# Reshaping a nanobody against a Bacillus DUF2187 protein

The starting design is a 126-residue nanobody with no well-defined position on its target, a DUF2187 domain-containing protein from Bacillus. All structures and outcomes here are computed, so experiments might tell a different story.

Target sequence: MQAKIGETIVFERDGMEITGIVIKKYERSILIEIVTVMGGDFPYDRTVVNHKKYRLCIDKNKWETFYV

Starting nanobody: QVQLVESGGGLVQAGDSLRLSCAASGRTFGEGPMGWFRQALGKEREFVAVINWSAIFTYYTDSVKGRFTISRDNAKNTVYLQMNSLKPEDTAVYYCARRAPGKAGYFYSPSAYAYWGQGTQVTVSS

Predicted starting complex, target first:
Amino acid sequence: MQAKIGETIVFERDGMEITGIVIKKYERSILIEIVTVMGGDFPYDRTVVNHKKYRLCIDKNKWETFYV
Amino acid sequence: QVQLVESGGGLVQAGDSLRLSCAASGRTFGEGPMGWFRQALGKEREFVAVINWSAIFTYYTDSVKGRFTISRDNAKNTVYLQMNSLKPEDTAVYYCARRAPGKAGYFYSPSAYAYWGQGTQVTVSS
């Protein structure tokens, strides 16, 4: 399954959990704009993620429950 | 280095509207999320709204949904908060903030933001 432009995705890299917004699609990957990083420092505002390496972030309401 | 300057605060009556602006300068303004936070007297700073660089993603705390709108004009390096149907509970100092690469945390956490403005006071009388 492939994310669409504007969808929120989550992936893991180097022990970090990273969420981002899809801003461009490629044949094998997506370009995302990073919104949240947990578990470390990620020194970029954007990155490319292979379609096999991310999941859709489908429960946005948990953001509110967890902290608000 | 990033500098953020808020403006547009003031004293208004319940039901009025205000538009806050956050003018940013520096290399990193145009590449990452910007947020608005507020701090009422005697309380902790709390999340209000966030917008990412491309403006595709916006998110609001529940108490302002449908009343507040965050937007940005990347050509002017400026983020806006349109506040409609203001309530006395909205009274606070409003801060804009910029996420820096390398900061851990969720977008609604103040710890995820490296750069902060000085704040602008919004007072809503009943």

Numbering is sequential along each chain, with no antibody scheme. Every substitution is made in the working design, the best nanobody so far.

## Step 1: E31K and F107H

E31K reverses a CDR1 charge and F107H makes a CDR3 ring more polar; neither old residue has an assignable partner. The variant ranks worse and is dropped. Its placement is still unresolved, so contacts offer no explanation.

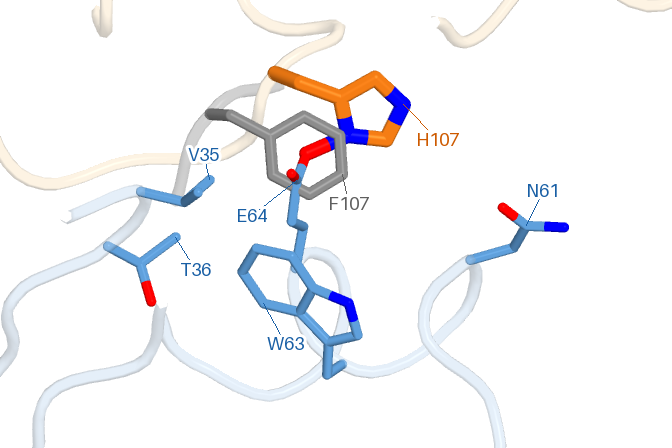
F107H near target V35, T36 and W63, with the old side chain gray, the new one orange and target residues blue. Each close-up shows one of several predicted models, with close polar atoms joined by dashes; only those that persist from model to model count as bonds in the text.

## Step 2: G32L and Y108S

G32L adds bulk to CDR1 and Y108S removes a ring from CDR3, again with no established contacts. The pair is predicted to weaken binding. No clear arrangement emerges to say why, and the starting design stays.

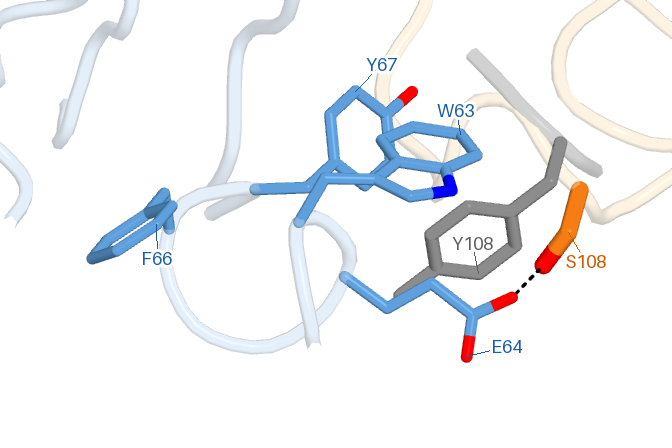
Y108S near target W63, E64, F66 and Y67.

## Step 3: N52S and I56L

In CDR2, whose partners are also undefined, N52S shortens a polar side chain and I56L moves a hydrophobic branch. The modelled interface improves, and both carry forward. The nanobody now settles, with L56 against target G6 and I21, and S52 grazing target E33. Either may fit these strands more comfortably, but their effects cannot be separated.

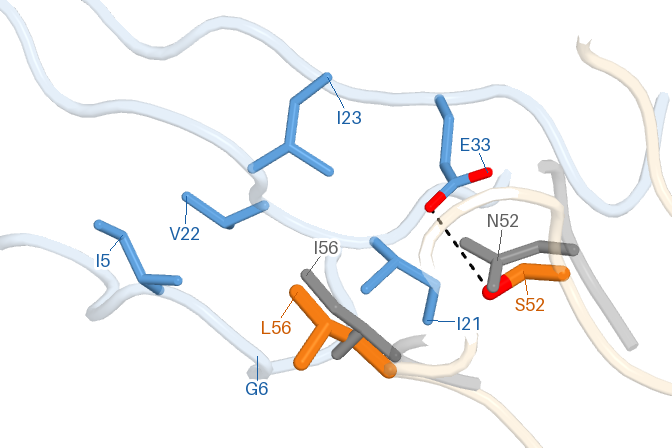
I56L and N52S near target G6, I21, I23 and E33.

## Step 4: S52R and F107L

S52R puts a long cation beside target E33, while F107L replaces a ring resting on target V35 and W63. The predicted loss is large, and both are discarded. The defined placement disappears; perhaps arginine is too big here despite its complementary charge, though leucine may contribute.

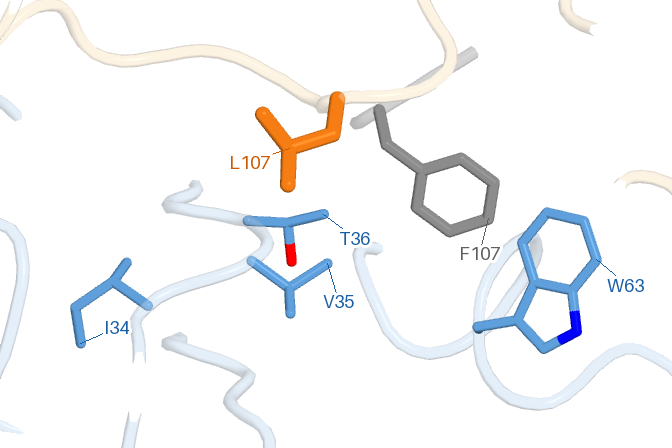
F107L near target I34, V35, T36 and W63.

## Step 5: S52N and F107H

S52N restores asparagine near target E33, and F107H changes the ring against target V35 and W63. This variant is predicted to bind worse and is set aside. It no longer docks clearly, which could reflect crowding at binder position 52 or polarity against a hydrophobic patch.

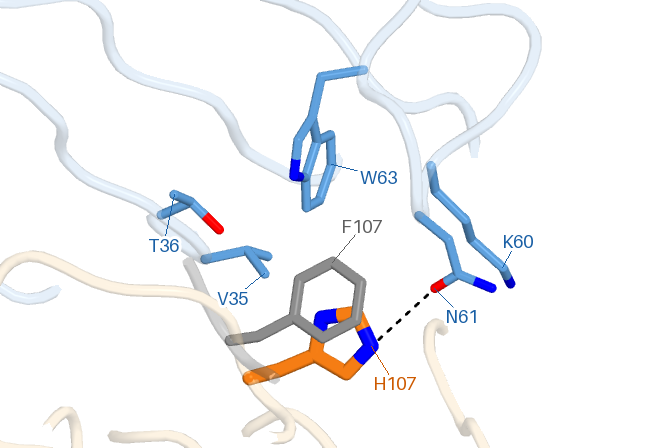
F107H near target V35, T36, N61 and W63.

## Step 6: E31W, W53L, Y59D and R99D

Binder E31 forms a salt bridge with target R46, and the W53 backbone hydrogen-bonds to target E33. Binder Y59 and R99 skim the target around W63 and D45 respectively. With E31W, W53L, Y59D and R99D, the design ranks far worse and is dropped. Its position becomes uncertain, possibly because the new aspartates face an already acidic surface.

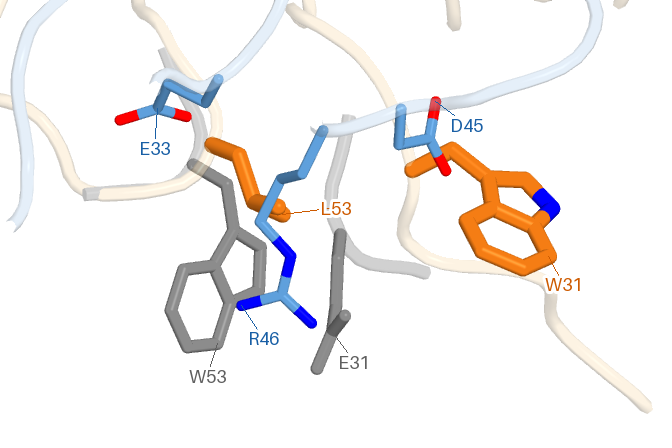
W53L and E31W laid onto the earlier design's pose, near target E33, D45 and R46.

## Step 7: F107P

F107P exchanges the phenylalanine against target V35 and W63 for proline. Predicted binding is essentially unchanged, so phenylalanine stays. Proline keeps both partners, and CDR3 gains hydrogen bonds to target V35, D41 and Y44. Lost packing at target G6 and P43 may offset them.

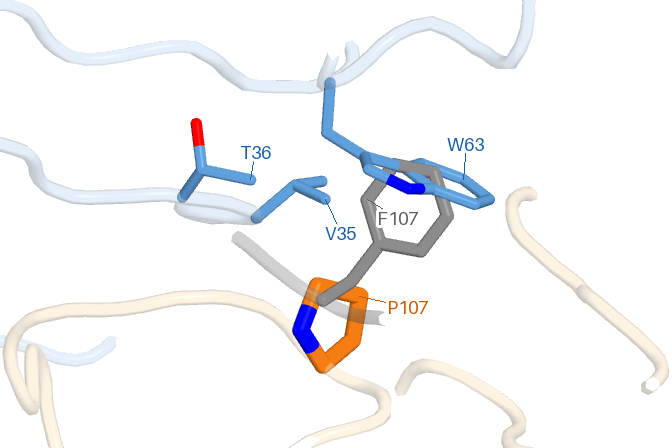
F107P near target V35, T36 and W63.

## Step 8: G32F, G102H, Y106I and F107L

G32F enlarges a glycine near target D45, and G102H one whose backbone pairs with target F42. Y106I and F107L replace rings covering target V35, T36, M38 and W63. The modelled interface deteriorates sharply, and nothing is kept. No reliable placement remains; crowding at the glycines and reduced ring packing are both plausible causes.

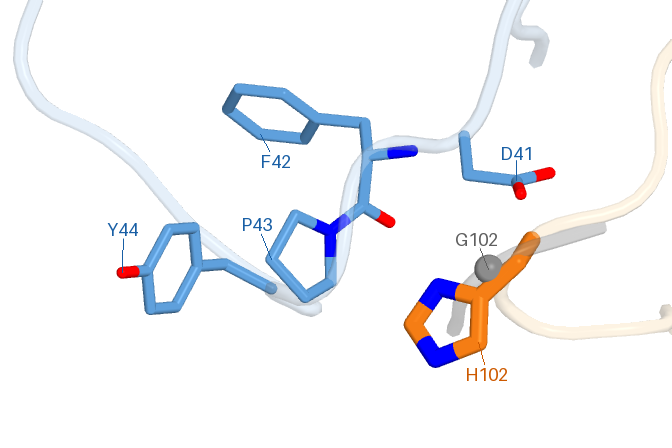
G102H near target D41, F42, P43 and Y44.

## Step 9: P33L and F107P

P33L replaces a CDR1 proline that brushes target I34, while F107P again changes the ring against target V35 and W63. The result is a predicted gain and becomes the working design. Binder L33 still only brushes I34, P107 holds V35, and R99 hydrogen-bonds to the backbone of both target residues. Since F107P alone is neutral, P33L seems to matter, perhaps by letting the loops resettle.

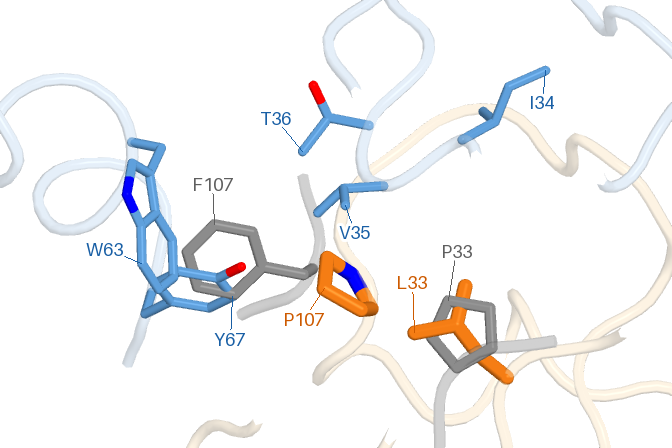
F107P and P33L near target I34, V35, T36 and W63.

## Step 10: Y108I

Y108I removes a tyrosine that hydrogen-bonds to the backbone of target Y67. Binding is predicted to weaken, so tyrosine remains. Isoleucine leans on target E64, which also gains a bond from binder Y59. That apparently fails to compensate for the missing tyrosine and for lost packing between binder E31 and target R46.

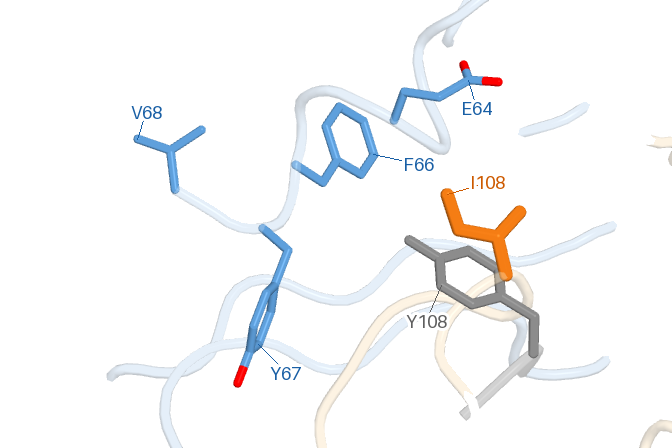
Y108I near target E64, F66, Y67 and V68.

## Step 11: P110A

P110A replaces a CDR3 proline with no persistent target contact. The design ranks better, and alanine carries forward. It has no lasting partner either, but binder Y106 regains packing against target T36, lost in step 9. A freer backbone may let the loop lie more snugly.

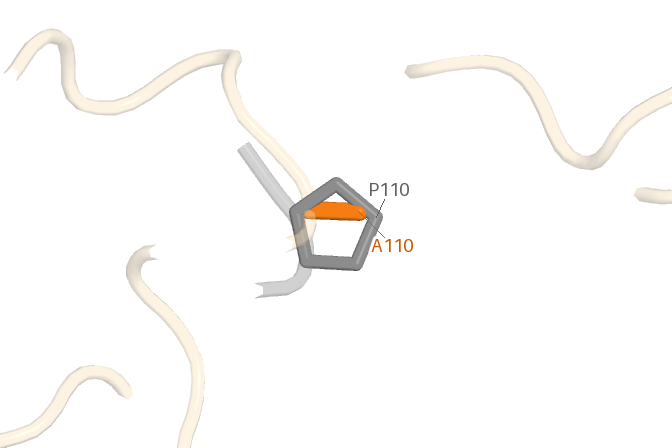
P110A, with no target residue close enough to draw.

## Step 12: S52K, G102K, G105N and Y108F

S52K replaces a serine now hydrogen-bonded to target E33. G102K alters a glycine paired with the target backbone at F42 and Y44, and G105N one paired at V37. Y108F trims a tyrosine just reaching target E64. The variant is predicted to bind far worse and is discarded. Its docking is unresolved, suggesting that the close hydrogen-bonding positions lack room for larger residues.

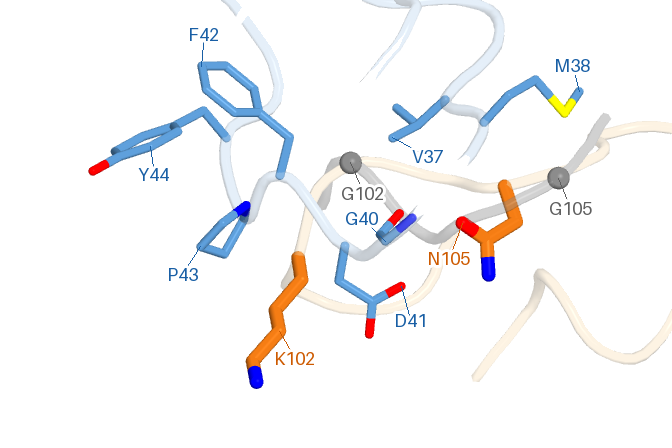
G105N and G102K laid onto the earlier design's pose, near target V37, F42 and Y44.

## Step 13: F57I, A104T, Y106M and P107L

Binder F57 covers target I21 and V35, and the A104 backbone bonds to target D41. Binder Y106 lies against target T36, M38, E64 and V68, and P107 against target V35. Together F57I, A104T, Y106M and P107L bring a large predicted loss and are dropped. The complex becomes ill-defined, hinting that hydrophobicity cannot replace ring shape or the tyrosine's bond to the target E64 backbone.

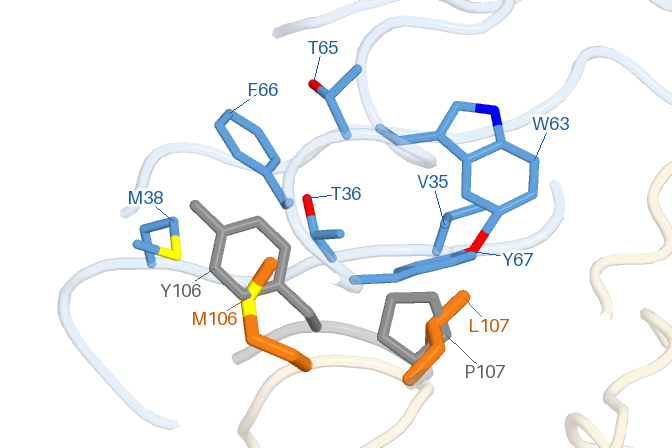
Y106M and P107L near target V35, T36, M38 and W63.

## Step 14: F29L, W53F, S109Q and A112V

W53F shrinks a ring resting on target R46, while F29L, S109Q and A112V change residues without stable target contacts. The set is predicted to strengthen binding and is kept. Binder F53 loses that packing but retains its backbone bond to target E33, and the others remain unengaged. Binder R99 takes over from R98 in a salt bridge with target D45. This rearrangement may help, but no single substitution can be credited.

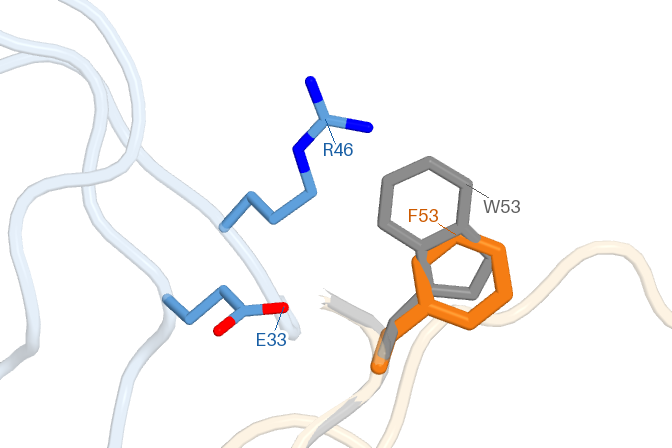
W53F near target E33 and R46.

## Step 15: E31R

E31R reverses a glutamate that pairs with target R46 and bonds through its backbone to target D45. The variant ranks about level, so glutamate stays. Arginine lies against target R46 despite their like charges, suggesting that the salt bridge contributes little or that packing compensates.

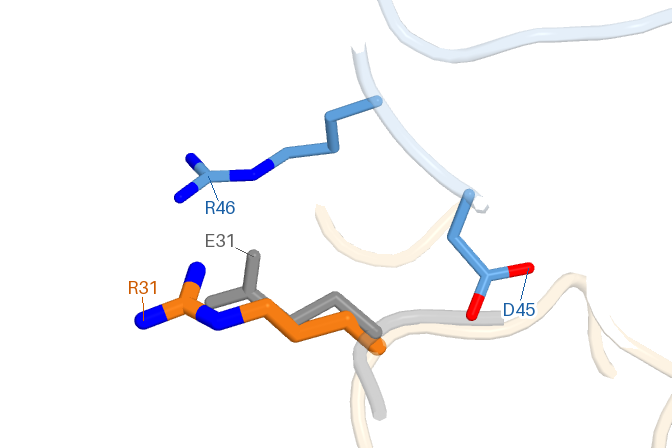
E31R near target D45 and R46.

## Step 16: P101G and G102F

P101G removes a ring seated on target Y44 and D45, and G102F enlarges the glycine paired with target F42 and Y44. The modelled interface deteriorates greatly, and neither is kept. Binder G101 makes only glancing contact, while F102 meets target P43 without the backbone pairing. Binder R99 also loses its bonds to target I34 and D45, so the disturbance probably spreads along CDR3.

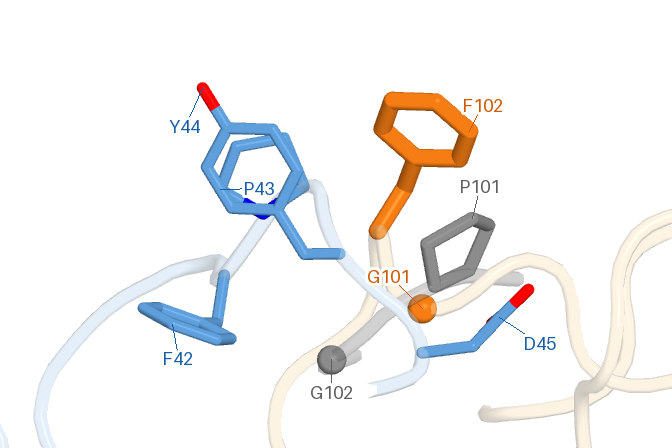
G102F and P101G near target F42, P43, Y44 and D45, with the old binder laid onto the new pose.

## What this target wants

The best design comes from step 14 and ranks far better than the start, although its predicted interface is only moderately certain. It carries F29L, P33L, N52S, W53F, I56L, F107P, S109Q, P110A and A112V.

Final nanobody: QVQLVESGGGLVQAGDSLRLSCAASGRTLGEGLMGWFRQALGKEREFVAVISFSALFTYYTDSVKGRFTISRDNAKNTVYLQMNSLKPEDTAVYYCARRAPGKAGYPYQASVYAYWGQGTQVTVSS

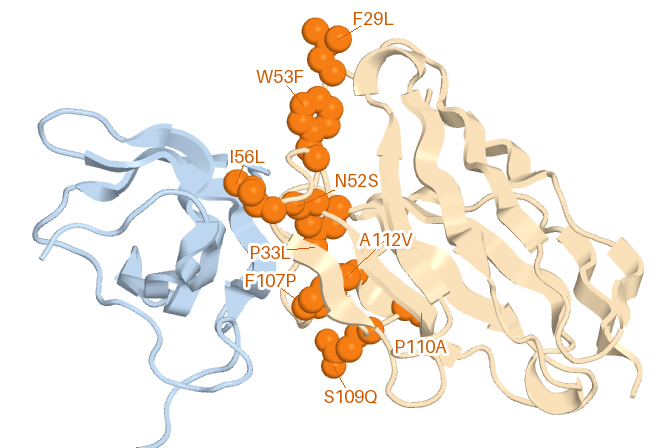
The final complex, with the target pale blue, the binder pale orange and side chains that differ from the start as orange spheres.

The predictions favor a CDR3 that meets the target backbone closely. Binder G102 pairs with target F42 and Y44, and binder G105 with target V37, with compact P101 and A104 alongside. Arginine at binder position 99 reaches both the target backbone at I34 and V35 and the acidic D45.

They also favor hydrophobic cover: binder L56 and F57 around target I21, and the rings of binder Y59, Y106, P107 and Y108 around target W63. Target E33 is served by the small hydroxyl side chains of binder S52 and S54 and the neighboring backbone. Charge at binder position 31 seems less important, while replacing prolines at 33 and 110 appears to help indirectly.

The predictions argue against isoleucine at binder position 108. On evidence from combined substitutions only, they also favor avoiding bulk at 52, 102 and 105, loss of the ring at 106, and leucine or histidine at 107.